The target was an acetyl-CoA sensor protein of the PanZ family from Gammaproteobacteria. Its binding site consisted mostly of loops, with a small contribution from strands, and the binder was a nanobody (VHH). All structures and outcomes described here were computed, and none was measured.

Target sequence: MPVNLEWLGQPSKQDIIDLDKLYGDAPQSWISDASLGSNWALEKTQQGNQVALGRFNDRIVCAAILVGQSEISDSTYDYQIDQICVREVTRERGVAKQLMVRIVQWAKAHEKSLYIEGDDPRLNGLYELGFTQYLQGWRYMPL

Starting nanobody: DVQLQASGGGSVQAGGSLRLSCVASQNLGDDVDVGWYRQVPGSQRERVALIVLRRIKYAGSVEGRFTISRDNAKNSIYLQMNNLKPEDSAVYYCRAVKLTDYWGQGTQVTVSS

Here is the predicted structure of the unmutated complex.
């Protein structure tokens, strides 16, 4: 199912509902803070981070946080991708991978480097997107 | 295992120059990121200059005054510091990173007014 990337700005009333459902659906192992929701995501954007939204048929079906320099000041990369969440009803349909494809396309166009920490086998597919092993995770460098 | 040995620090008057050197115990490879960081007591370590593949990045406070370079034939990373200011006083650490994160022991830079 094709997913379009957008950045969280001023969400509609439906977007707020969708975001709250998205974070309520997320498996506990993907979320480190049980207070996640639309308000938390909006606060992240106000703190110098970016929230990537994946939209399908006008509905938000996935999201990820791109943590910026204000929170990762000693990094060698521009953004760390965190809190990748997928709506329960769209799981196993490749929406997370599609969102990552769009984020990488955006990063290439804007000359931004990305990092994802972790050794989860689900991350092994990042190699196909141009990520390489780096520290305790995976790094994308725009060419 | 890689060891990084930093040197070249010292005391200098404001407006002066220093050249820091960092020697790695073995060849780092062109794809290893290298950089210089600094830390003042009571503050977090801050990024000064990086070489990440083909990109060089500087902190805004040092741009135009500091120059990072590397010489892989000598396993060395350098930081040329010109027009030094008292606020540049810190312990400077070199870093090399790809799969493992290596740090030098630090070299003190003191700039008097």
């Amino acid at each position: 199912m094709p997913v379009n990337l957008e950045w969280l700005g001023q969400p509609s009333k439906q977007d707020i509902i969708d975001l709250d459902k998205l974070y309520g659906d997320a498996p506990q192992s993907w979320i480190s803070d049980a207070s996640l929701g639309s308000n938390w995501a909006l606060e992240k954007t106000q703190q110098g981070n970016q929230v990537a939204l994946g939209r399908f048929n006008d509905r938000i079906v996935c999201a990820a946080i791109l943590v910026g320099q204000s929170e990762i000041s000693d990094s060698t990369y521009d953004y760390q991708i965190d809190q990748i969440c997928v709506r329960e009803v769209t799981r196993e349909r490749g929406v997370a991978k599609q969102l990552m494809v769009r984020i990488v396309q955006w990063a290439k166009a804007h000359e931004k480097s990305l990092y994802i920490e972790g050794d989860d086998p689900r991350l092994n597919g990042l190699y196909e997107l141009g990520f390489t092993q780096y520290l305790q995770g995976w790094r994308y460098m725009p060419l | 295992d890689v060891q990084l040995q930093a040197s070249g620090g010292g005391s200098v008057q404001a407006g002066g120059s220093l050249r820091l050197s960092c020697v790695a115990s073995q060849n780092l490879g062109d794809d290893v990121d290298v950089g210089w960081y600094r830390q003042v007591p009571g503050s977090q370590r801050e990024r000064v200059a990086l070489i990440v593949l083909r990109r060089i990045k500087y902190a805004g406070s040092v741009e135009g005054r500091f120059t990072i370079s590397r010489d892989n034939a000598k396993n060395s990373i350098y930081l040329q510091m010109n027009n030094l200011k008292p606020e540049d006083s810190a312990v400077y650490y070199c870093r090399a990173v790809k799969l493992t994160d290596y740090w030098g022991q630090g070299t003190q830079v003191t700039v008097s007014s």

Residues are numbered sequentially along each chain, without an antibody numbering scheme. In the starting model, the nanobody's CDR1 met target Y134 and R139, while CDR2 reached target T76, D78, M141 and P142. CDR3 ran along target Q133 to L135 and, together with framework residues, engaged the target loop around D74. Each variant was made from, and compared with, the best design up to that point, called the working design.

## Variant 1: L53M

L53M in CDR2 ranked about the same as the starting design and was not kept. Methionine lay against target M141 as leucine had, although binder R55 lost its contact with target P142. The two similarly sized hydrophobic side chains appeared interchangeable here.

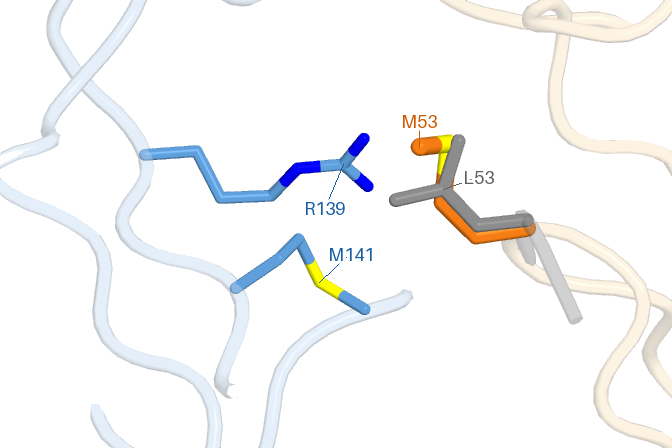
L53M near target R139 and M141, with the old side chain in gray, the new one in orange and target residues in blue. The close-ups each come from a single predicted structure, whose polar contacts are dashed; the discussion ignores those that don't recur across predictions.

## Variant 2: D101S

The CDR3 substitution D101S was predicted to be harmful. The aspartate had rested against target L135, and with serine the nanobody could not be placed reliably. The shorter side chain may have given up that contact, or the lost charge may have affected the shape of CDR3.

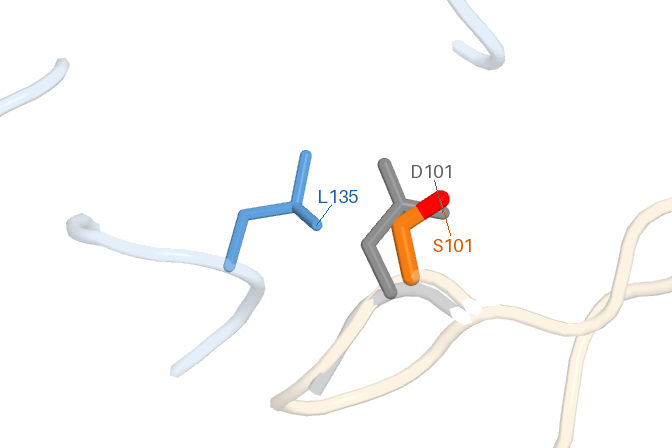
D101S beside target L135.

## Variant 3: V97A

With V97A, also in CDR3, the modelled interaction got weaker. Valine had nestled against target Y134 and L135, whereas the alanine variant had no well-defined binding mode. Removing two methyl groups probably left this hydrophobic patch poorly covered.

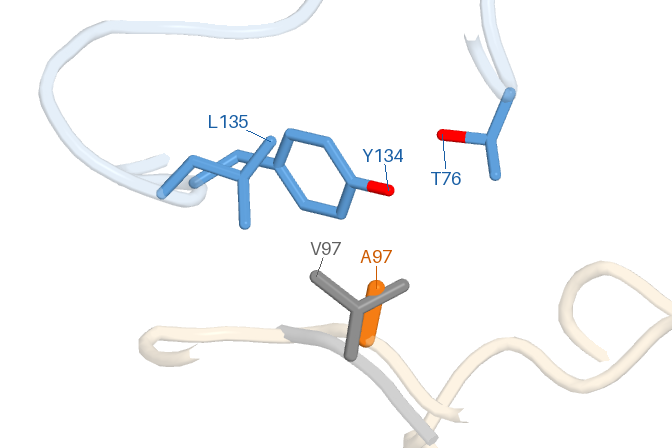
V97A with target T76, Y134 and L135.

## Variant 4: D33N

D33N in CDR1 ranked far worse. The aspartate had both touched and hydrogen-bonded to target Y134, and had formed a salt bridge with target R139. No dependable complex was obtained with asparagine. Because asparagine has nearly the same shape and can still hydrogen-bond, the missing negative charge was the likely cause.

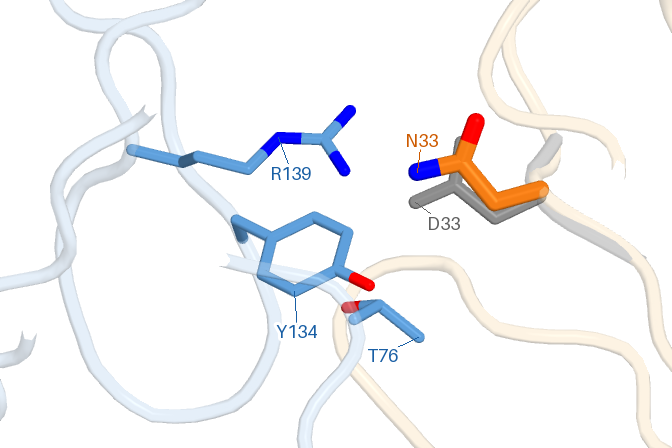
D33N, overlaid on the working design's pose, with target T76, Y134 and R139.

## Variant 5: L50Y

The variant carrying L50Y in CDR2 was predicted to bind more weakly. Leucine had sat against target T76, and the nanobody's position became uncertain with tyrosine. The larger, rigid ring may not have fitted beside this target loop.

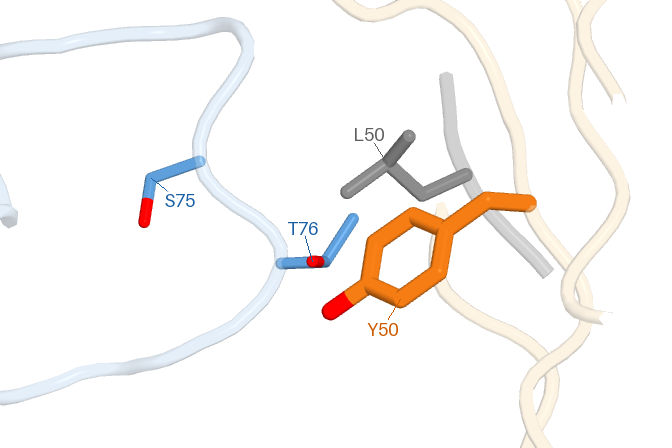
L50Y next to target S75 and T76.

## Variant 6: L53P

L53P in CDR2 was computed to be favorable, and this variant became the working design. Proline preserved the contact with target M141, and the neighboring binder R54 now lay against target L143. Leucine, methionine and proline all reached target M141, so the benefit more plausibly came from proline restricting the backbone and positioning the rest of CDR2.

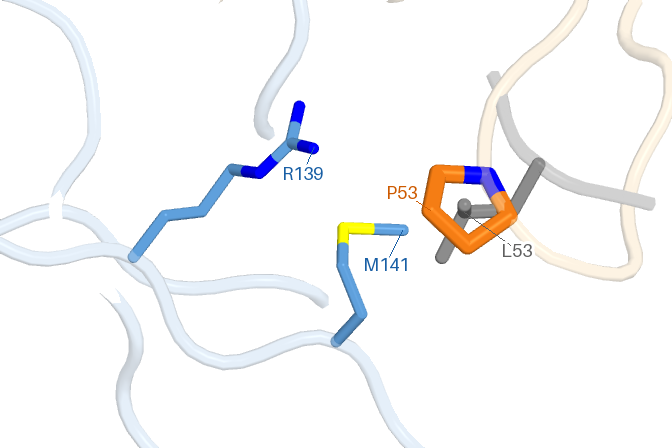
L53P with target R139 and M141.

## Variant 7: V52Q

Adding V52Q in CDR2 made the modelled interaction stronger, and it was carried forward with L53P. Glutamine retained valine's contact with target M141 and added a hydrogen bond to the backbone of target T76, which valine's hydrocarbon side chain could not form.

The interface also shifted elsewhere. The backbone of binder R45 gained a hydrogen bond to target S73, and binder R55 came against target M141. Meanwhile, binder Y37 lost its hydrogen bond to the target D74 backbone, and binder P53 lost contact with target M141. The gain may therefore have reflected both the new amide and this wider adjustment.

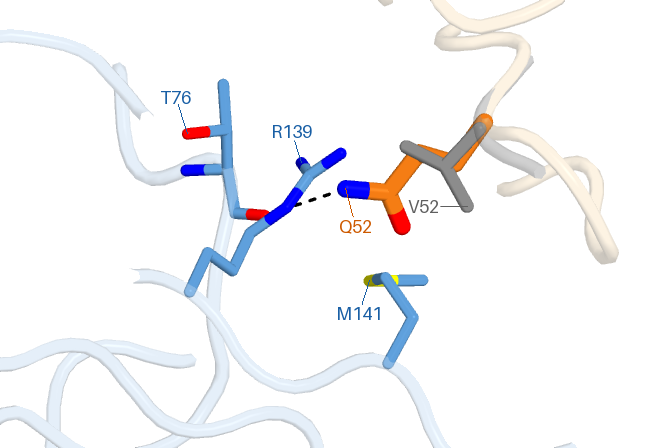
V52Q with target T76, R139 and M141.

## Variant 8: D33L

D33L in CDR1 was computed to be strongly unfavorable. Leucine could supply neither the hydrogen bond to target Y134 nor the salt bridge to target R139, and no reliable binding geometry emerged. Together with D33N, this suggested that neither a neutral polar group nor a hydrophobic one could replace the carboxylate.

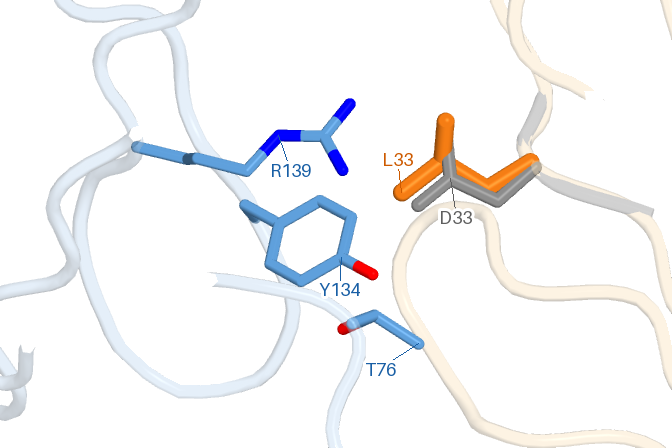
D33L, superimposed on the working design's pose, with target T76, Y134 and R139.

## Variant 9: K98G

K98G in CDR3 was predicted to be harmless but brought no clear gain, so lysine stayed. The hydrogen bond between this residue's backbone and that of target L135 persisted with glycine. The lysine side chain thus seemed dispensable, as expected for a contact made through the main chain.

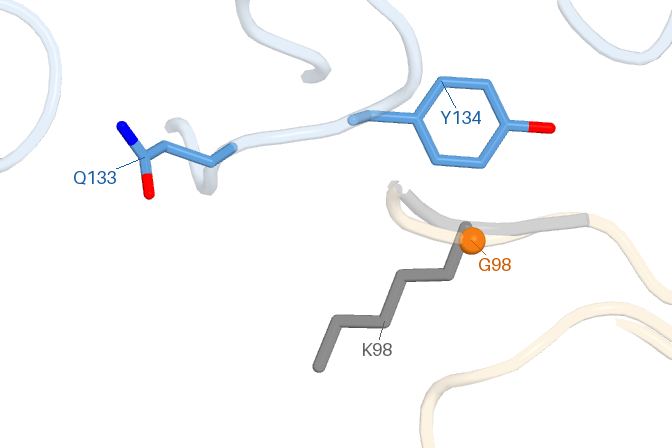
K98G near target Q133 and Y134.

## Variant 10: R95N

With R95N in CDR3, the nanobody was predicted to bind much more weakly. Arginine had hydrogen-bonded to the backbone of target D74, and the variant lacked a convincing placement. Asparagine was probably too short to span that distance, and it also removed a positive charge near an acidic residue.

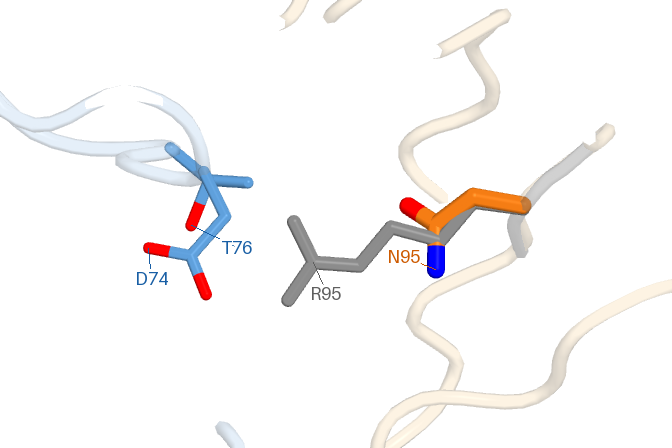
R95N, laid over the working design's pose, with target D74 and T76.

## Variant 11: R55A

R55A in CDR2 ranked worse. In the working design, this arginine formed a salt bridge with target D78, hydrogen-bonded to target S113 and the backbone of target E111, and leaned on target M141. Alanine made no persistent contact with the target. Arginine apparently suited this spot by combining a long stem for packing with a charged tip for polar partners.

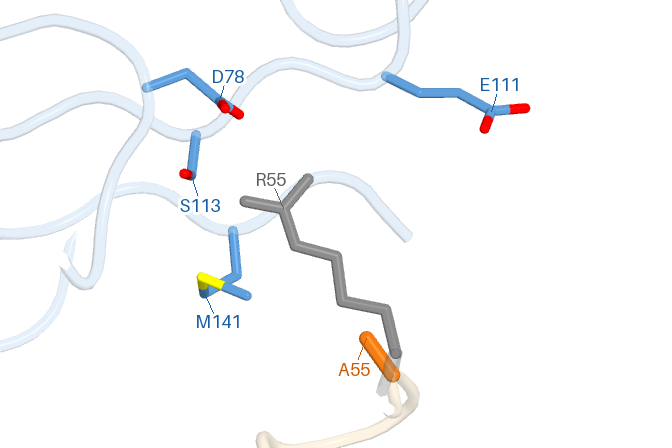
R55A with target D78, E111, S113 and M141.

## Variant 12: R95K

R95K in CDR3 was predicted to be very harmful. Lysine kept the positive charge, yet gave no trustworthy model of the complex. Charge alone was evidently insufficient. Along with R95N, this suggested that the hydrogen bond to the target D74 backbone depended on arginine's reach and flat guanidinium group.

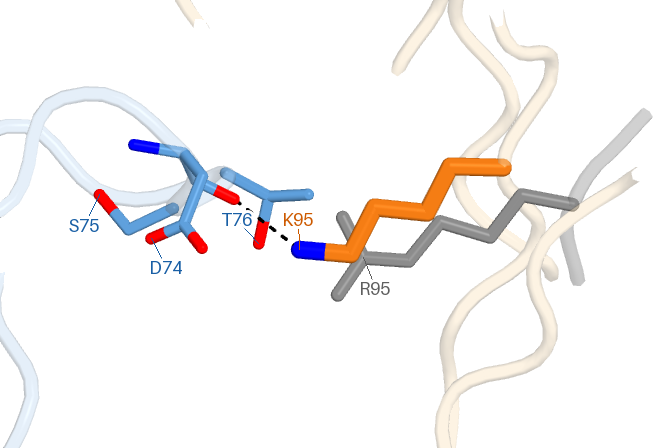
R95K beside target D74, S75 and T76.

## Variant 13: D31W

The modelled interaction became far weaker with D31W in CDR1. The aspartate had no lasting contact with the target, and the variant could not be positioned with confidence, so the contacts did not explain the result. The bulky tryptophan may have disturbed CDR1, which also carried binder D33.

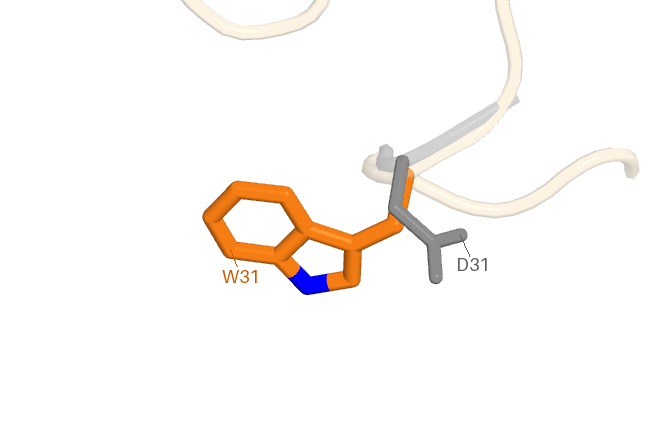
D31W, overlaid on the working design's pose, with no target residue close enough to be drawn.

## Variant 14: T100S

T100S in CDR3 was predicted to be helpful and joined V52Q and L53P in the working design. Both threonine and serine only grazed target L135, leaving the gain unexplained by contacts. Removing threonine's methyl branch may have eased the conformation of CDR3.

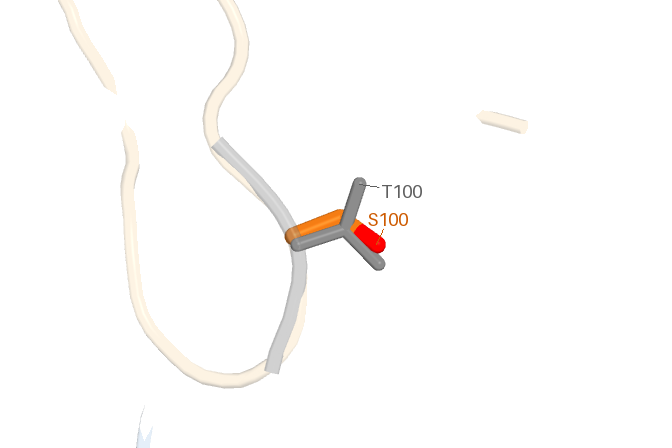
T100S, with no target residue near enough to be shown.

## Variant 15: K98L

K98L in CDR3 ranked far worse and was not kept. Lysine had made a main-chain hydrogen bond with target L135, whereas leucine left the binding mode unresolved. Since glycine had been tolerated, loss of the lysine was an unlikely explanation. Leucine's branched, hydrophobic bulk may instead have crowded or reshaped the loop.

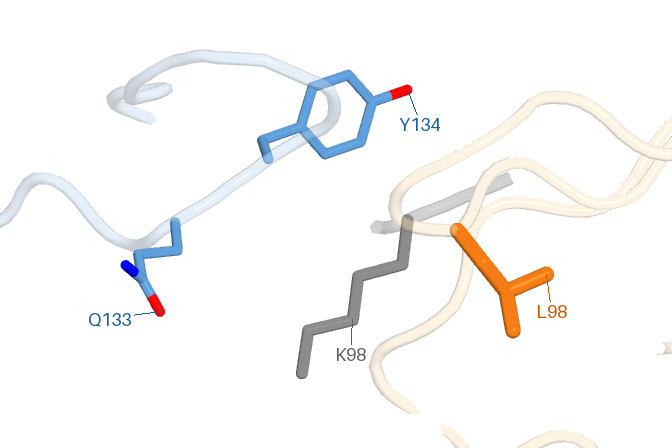
K98L, superimposed on the working design's pose, with target Q133 and Y134.

## Final design and target preferences

The best design overall was variant 14, which combined V52Q, L53P and T100S. It ranked far better than the starting nanobody, and its interface was predicted with moderate confidence.

Final nanobody: DVQLQASGGGSVQAGGSLRLSCVASQNLGDDVDVGWYRQVPGSQRERVALIQPRRIKYAGSVEGRFTISRDNAKNSIYLQMNNLKPEDSAVYYCRAVKLSDYWGQGTQVTVSS

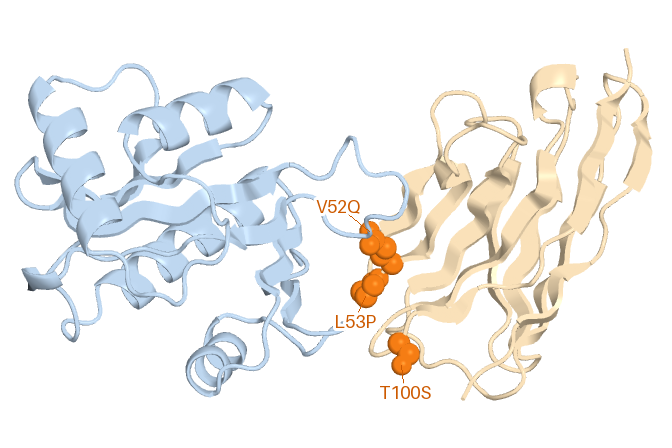
The whole final complex, with the target in pale blue, the nanobody in pale orange and the side chains from V52Q, L53P and T100S as orange spheres.

The predictions favored a binder whose interface rested on specific charged side chains: aspartate at position 33 for target Y134 and R139, arginine at 95 for the target D74 backbone, and arginine at 55 for the region around target D78. They also favored medium-sized aliphatic residues, with valine preferred over alanine at binder position 97 and leucine over tyrosine at 50.

Around these, the preferred binder residues were glutamine at 52, which reached the target T76 backbone, proline at 53 and serine at 100. Binder position 98 paired with target L135 through its backbone and accepted lysine or glycine. The predictions argued against neutralizing binder position 33, shortening the arginine at 55 or 95 (even to lysine at 95), and placing tryptophan at 31 or leucine at 98.